Researcher: The target is a beta-lactamase-inhibitor-like PepSY-like domain-containing protein from Bacteroidota.

Target sequence: MKKISLIILLGVSTALTFSSFKTTIVKTSQHRRIEEVEYDTINFESTIVSGVKLGGPYGALLEKLGSPDSVRKEETPDAQNSDHFEIYLYGKDSFYVMDEIVSGFELKSTKFQLDNLGGLKVGDPIAKVKKMFPKSYKFRDIDEFNPSWITISVQFGSSDSFLEIYCENSKIKSITTVTDDEEEEE

Starting nanobody, numbered sequentially: QVQLVETGGGLVQPGGSLRLSCTASGFTFRSYAMNWVRQAPGKGLEWLSGITAFLGDTYYADSVKGRFTISRDNAKNTLYLQMNSLQPDDTAVYFCAKYKSIGGSRGFFMSRLDYWGQGTQVTVSS

Predicted starting complex, target first:
Amino acid sequence: MKKISLIILLGVSTALTFSSFKTTIVKTSQHRRIEEVEYDTINFESTIVSGVKLGGPYGALLEKLGSPDSVRKEETPDAQNSDHFEIYLYGKDSFYVMDEIVSGFELKSTKFQLDNLGGLKVGDPIAKVKKMFPKSYKFRDIDEFNPSWITISVQFGSSDSFLEIYCENSKIKSITTVTDDEEEEE
Amino acid sequence: QVQLVETGGGLVQPGGSLRLSCTASGFTFRSYAMNWVRQAPGKGLEWLSGITAFLGDTYYADSVKGRFTISRDNAKNTLYLQMNSLQPDDTAVYFCAKYKSIGGSRGFFMSRLDYWGQGTQVTVSS
């Protein structure tokens, strides 16, 4: 098995070659080269979930959403900013807080919406995502075995962070913030 | 260096059970969603189950829901798959795989699994 370049799929590190690859055993027509992928971008600090601003103070969670069901402390995977973060739970939905700032979220219920993105929320049709984010939609991931499972990634600026919109049967099932690992080359 | 090593495969009769383990090293295991994927003879890769970082939410493909249970032990850097009610169709090489991003969603797509183990063979036959 080729372990090097084609990253992506079967367990190889490195990418000094060329190709970035970052890829792997290449799958079907859904393959994309990193250099050719172009997502729509949105601004992190302009992203607002039912009145709660990303990058804003965590007190907005209490003020806008009320008391969480619980708060969990977790250790950070990277040690440069903080050695822990908190997860504020609101039923099936959660908000991530690091250094007293709202740093991310995972939306799985219909309770919350993305205010500045047309009120986008769980349960909306995938067609709304296609209309708002045509570049991201073009590069959507479709699961080979479950083709109704589709993920659309919208990039936060030029960062390694994305708004990940997961759809199932043509409807949004979750909206989450994710951060890809940095690729270190030497 | 990231490494994932699966163990626990073997030969089992129809209706039997097996527990697979995947020992991880070279990365902060608890921060990443982890997955089980299988490849039956002559077939493509089939995602079976995933477990999220932090909150530990679990997800299953319809083909294994109710029969397989994913779990993790972050103190031991180990991912598990308990497989019950095994049938000949479950014969495959079973891989564990790491999601590439911290955070993550359900649906765990193959293209987003960046490191894989070598796999462990499971054979279900009488």

Modeller: All structures and binding outcomes here are computed predictions, not experimental measurements.

Researcher: The first step mutates the binder's CDR3: lysine 100 to arginine and tyrosine 115 to histidine. What happens?

Modeller: Predicted affinity is about level, so the start remains the running best. Lys100's salt bridge to target Asp180 gives way to a glancing contact, suggesting it is dispensable. Neither residue at 115 steadily engages the target.

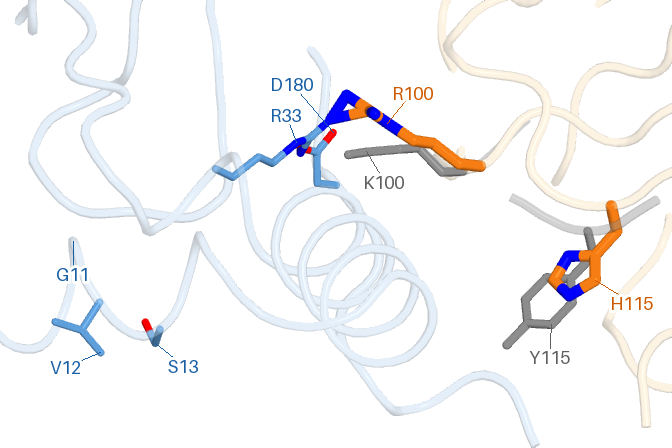
Lysine 100 to arginine and tyrosine 115 to histidine, with old side chains gray, new ones orange and target residues, including Asp180, blue. Throughout, dashed lines are the polar contacts of just the one model drawn; the text follows the consensus of the predictions, so the two can differ.

Researcher: And lysine 100 to arginine with glycine 107 to proline, also in CDR3?

Modeller: Roughly tied by the score; neither is kept. The same bridge disappears, and proline loses glycine's faint contact with target Tyr166.

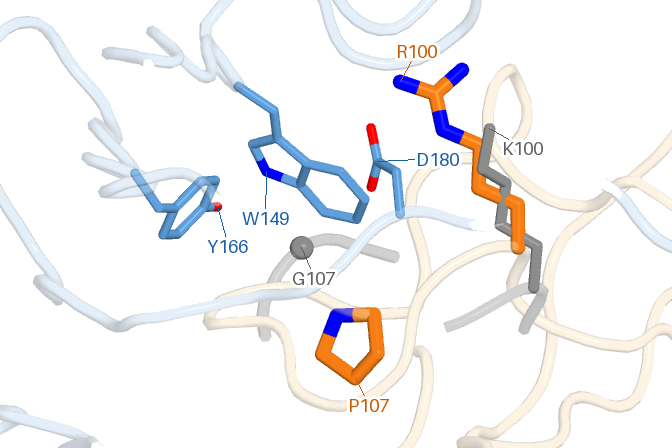
Lysine 100 to arginine and glycine 107 to proline, with target Trp149, Tyr166 and Asp180.

Researcher: What about arginine 112 to histidine in that loop?

Modeller: Predicted affinity hardly moves, and arginine stays. Histidine hydrogen-bonds to target Asp141, replacing salt bridges to Asp141 and Glu164 and a hydrogen bond to Ser153. New packing by binder Leu45 and Met110 against target Phe145 may compensate.

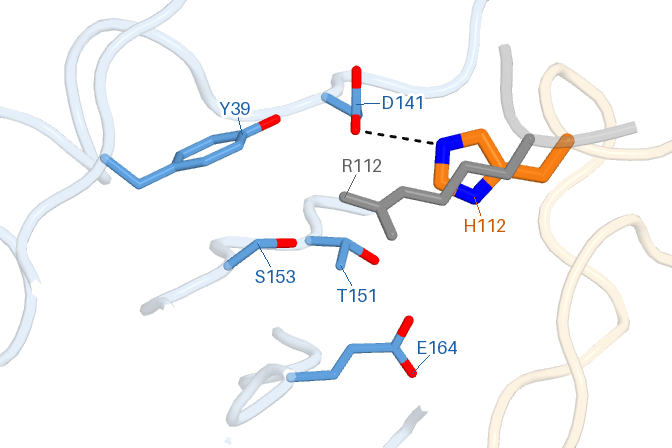
Arginine 112 to histidine, with target Asp141, Ser153 and Glu164.

Researcher: Serine 101 to arginine, still in CDR3?

Modeller: This is superior by the score and becomes the running best. Serine hydrogen-bonds to target Asp180. Arginine forms salt bridges with Asp180 and Glu164, hydrogen-bonds to Ser153, and lies against Phe162, Val178 and Thr179. Its length and positive charge seem to suit this acidic patch, although binder Lys100 and Arg112 each lose a bridge.

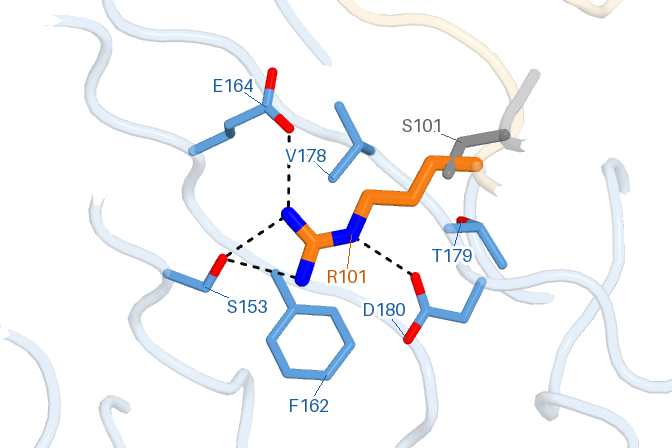
Serine 101 to arginine, with target Ser153, Phe162, Glu164 and Asp180.

Researcher: How about leucine 55 to glycine in CDR2, with arginine 106 to tryptophan in CDR3?

Modeller: Predicted affinity is lower, so both are dropped. Glycine lacks leucine's hydrophobic contact with target Leu89. Tryptophan retains arginine's packing against target Tyr166 but not Trp149. Either loss could matter.

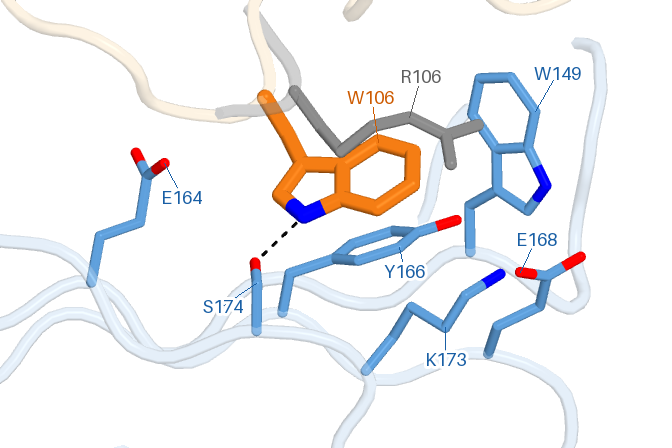
Arginine 106 to tryptophan, with target Trp149 and Tyr166.

Researcher: Lysine 100 to histidine with glycine 103 to valine, both in CDR3?

Modeller: The pair is far inferior by the score. Position 100 only grazes the target either way. Gly103 brushes target Val178, whereas valine settles against Tyr96 and the pose shifts. Bulk there may disturb the loop, but this step cannot separate the mutations.

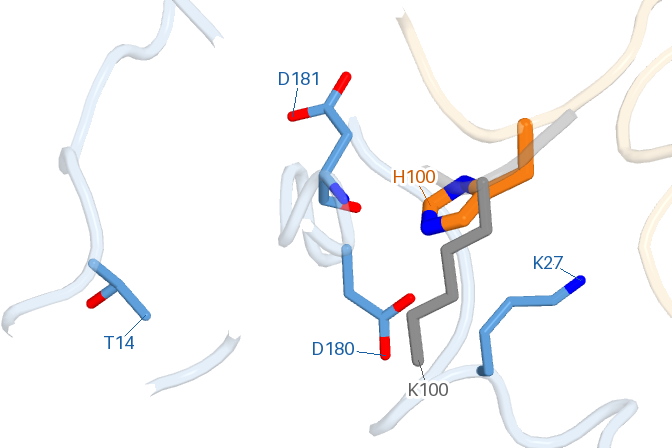
Lysine 100 to histidine, with target Asp180 and Asp181.

Researcher: What does arginine 101 to proline do?

Modeller: It leaves predicted affinity much lower. Of arginine's contacts, only packing against target Val178 survives. Binder Arg112 regains its bridge to target Glu164, apparently too little to replace Arg101's network.

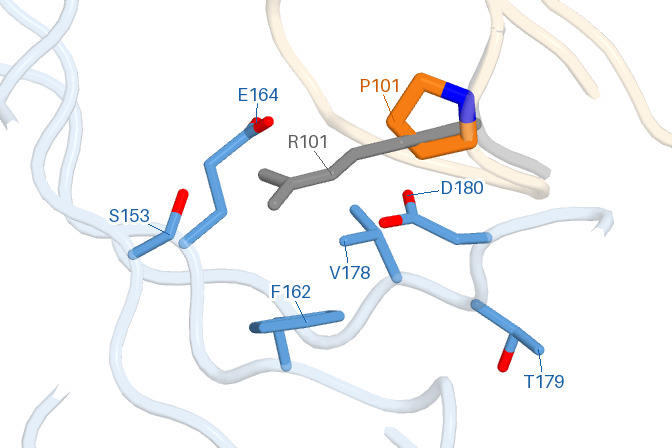
Arginine 101 to proline, with target Glu164, Val178 and Asp180.

Researcher: And arginine 106 to phenylalanine?

Modeller: It is comparable by the score, so the running best stands. Both side chains rest against target Trp149 and Tyr166, suggesting this aromatic patch does not require a positive charge.

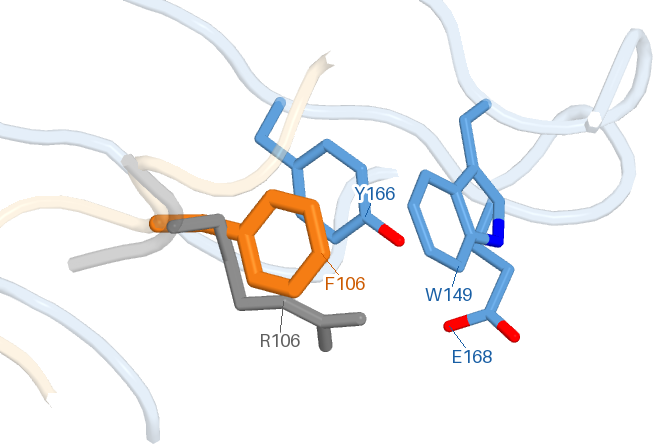
Arginine 106 to phenylalanine, with target Trp149, Tyr166 and Glu168.

Researcher: Leucine 55 to tyrosine, together with glycine 104 to valine in CDR3?

Modeller: Predicted affinity is far lower. Tyrosine keeps leucine's contact with target Leu89. Where glycine skims the surface, valine meets target Tyr96 and Glu106, adding a backbone hydrogen bond to Tyr96. However, binder Tyr99 and Ser111 lose hydrogen bonds. The loop may accommodate valine poorly, though either mutation could be responsible.

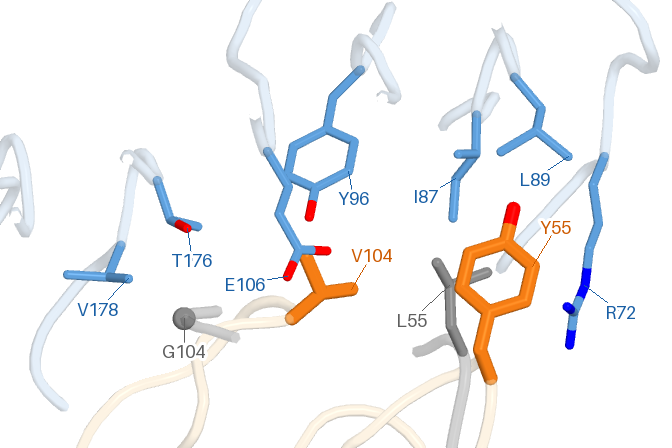
Leucine 55 to tyrosine and glycine 104 to valine, with target Leu89, Tyr96 and Glu106.

Researcher: What about threonine 28 to histidine in CDR1?

Modeller: Predicted affinity is higher, and His28 joins Arg101 in the running best. Threonine scarcely reaches target Thr76; histidine hydrogen-bonds to its backbone and sits against Pro77. The larger polar ring seems to span that gap better.

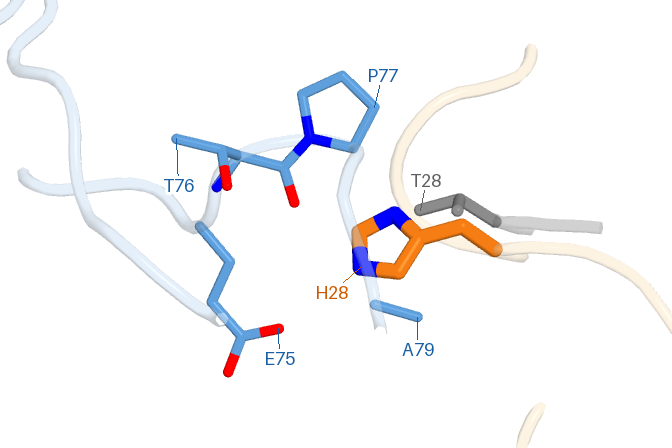
Threonine 28 to histidine, with target Thr76 and Pro77.

Researcher: Next, phenylalanine 54 to tyrosine in CDR2 and methionine 110 to isoleucine in CDR3?

Modeller: Together they are superior by the score, and both carry forward. Tyr54 preserves a backbone hydrogen bond to target Arg72 and packing against Glu74, Phe85 and Ile87, while adding Tyr96. Ile110 keeps a backbone hydrogen bond to target Asp143 and adds contact with Phe145. Fuller packing against aromatics may help, but neither mutation earns separate credit.

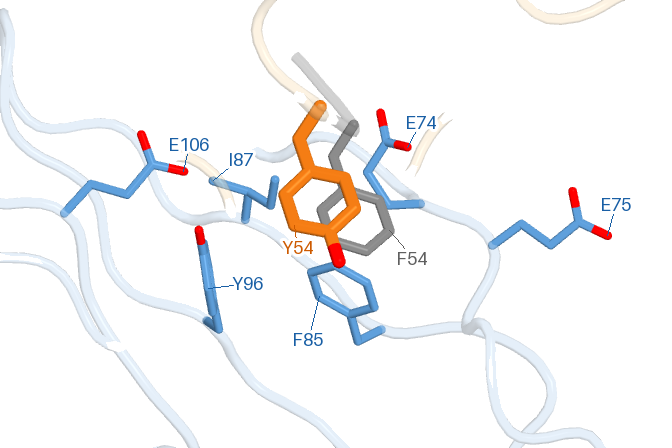
Phenylalanine 54 to tyrosine, with target Glu74, Phe85, Ile87 and Tyr96.

Researcher: And histidine 28 to threonine on this background?

Modeller: The reversal is far inferior by the score. His28 now lies against target Glu75 and Pro77; threonine keeps only Pro77. Binder Arg101 and Arg112 also lose contacts, so histidine may help position the whole nanobody.

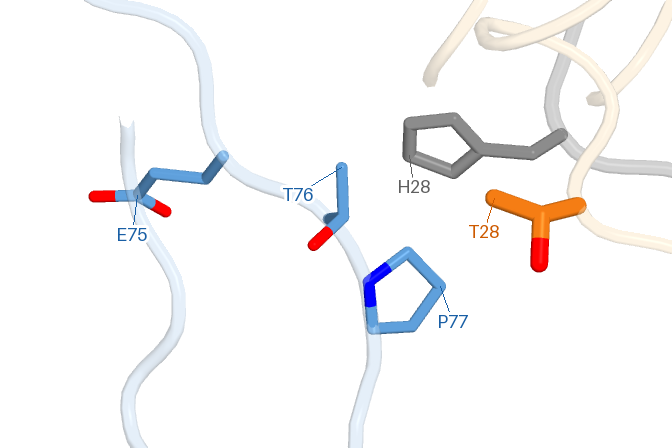
Histidine 28 to threonine, with target Glu75, Thr76 and Pro77.

Researcher: Glycine 103 to arginine?

Modeller: Much lower predicted affinity follows. Arginine presses against target Tyr96, which glycine only brushes, while binder Tyr54 and Gly104 lose their contacts with it. As with valine, a side chain here may crowd the site.

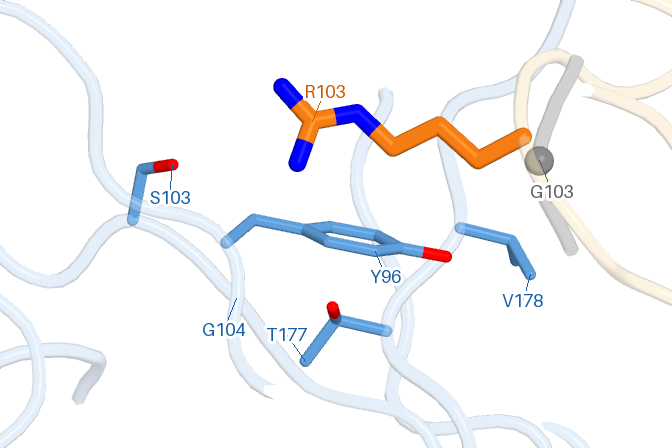
Glycine 103 to arginine, with target Tyr96, Thr177 and Val178.

Researcher: Phenylalanine 108 to glycine, in CDR3?

Modeller: By the score, that is far inferior. Phenylalanine only grazes target Asp143 and Trp149, and glycine still grazes Asp143, so direct contacts hardly explain it. The ring might support the loop's shape.

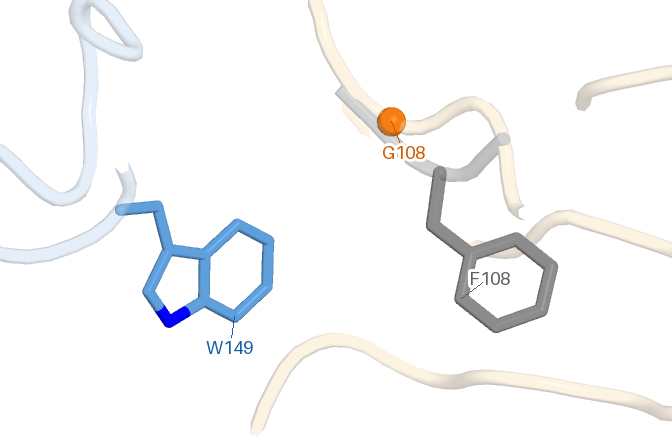
Phenylalanine 108 to glycine, with target Trp149.

Researcher: How does histidine 28 to glutamate fare?

Modeller: Its predicted affinity is much lower. Like threonine, glutamate keeps target Pro77 but loses Glu75, and CDR3 contacts slip. Losing the ring is the likely shared cause, perhaps compounded here by repulsion from Glu75.

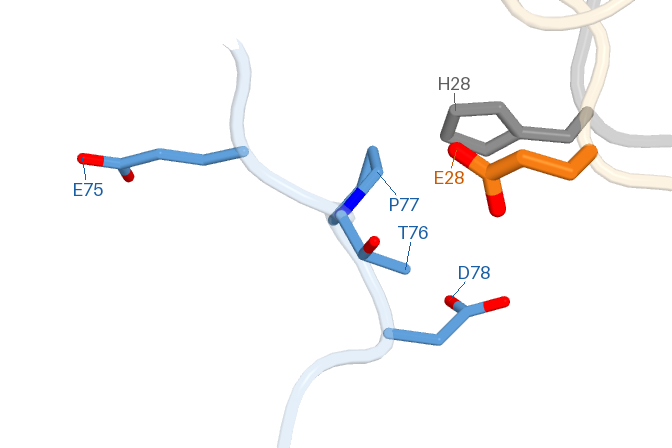
Histidine 28 to glutamate, with target Glu75, Pro77 and Asp78.

Researcher: Which design is best overall?

Modeller: The one combining threonine 28 to histidine, phenylalanine 54 to tyrosine, serine 101 to arginine and methionine 110 to isoleucine. Its predicted affinity is far higher than the start's, and its interface is confidently modelled.

Final sequence: QVQLVETGGGLVQPGGSLRLSCTASGFHFRSYAMNWVRQAPGKGLEWLSGITAYLGDTYYADSVKGRFTISRDNAKNTLYLQMNSLQPDDTAVYFCAKYKRIGGSRGFFISRLDYWGQGTQVTVSS

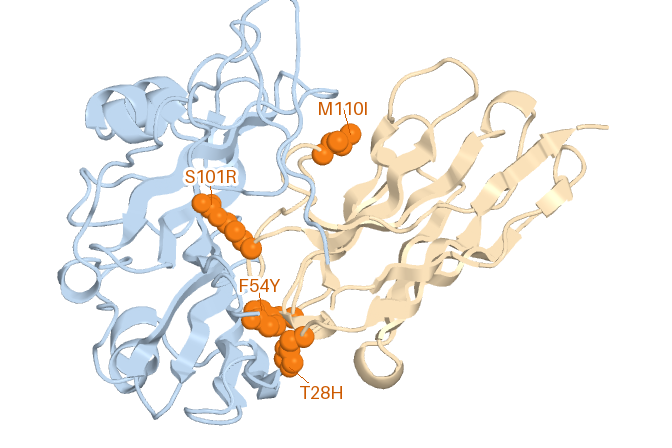
The final complex, with the target pale blue, the binder pale orange and mutated side chains as orange spheres.

Researcher: What does this target want from a binder?

Modeller: The predictions favor a long, positive side chain at binder position 101, reaching target Glu164 and Asp180, and histidine at 28, against target Glu75 and Pro77. They also favor Tyr54 and Ile110 as a pair, each meeting target aromatics.

Binder Phe109, never varied, packs broadly around target Trp149 and Tyr166, while binder Arg30, Asp57 and Lys98 supply salt bridges. Not every charge appears essential: phenylalanine at 106 and histidine at 112 are tolerated where tried.

The predictions favor keeping Gly103 and Phe108, and avoiding proline at 101 and threonine or glutamate at 28. Retaining Leu55 and Gly104 also looks prudent, though that evidence comes only from paired mutations.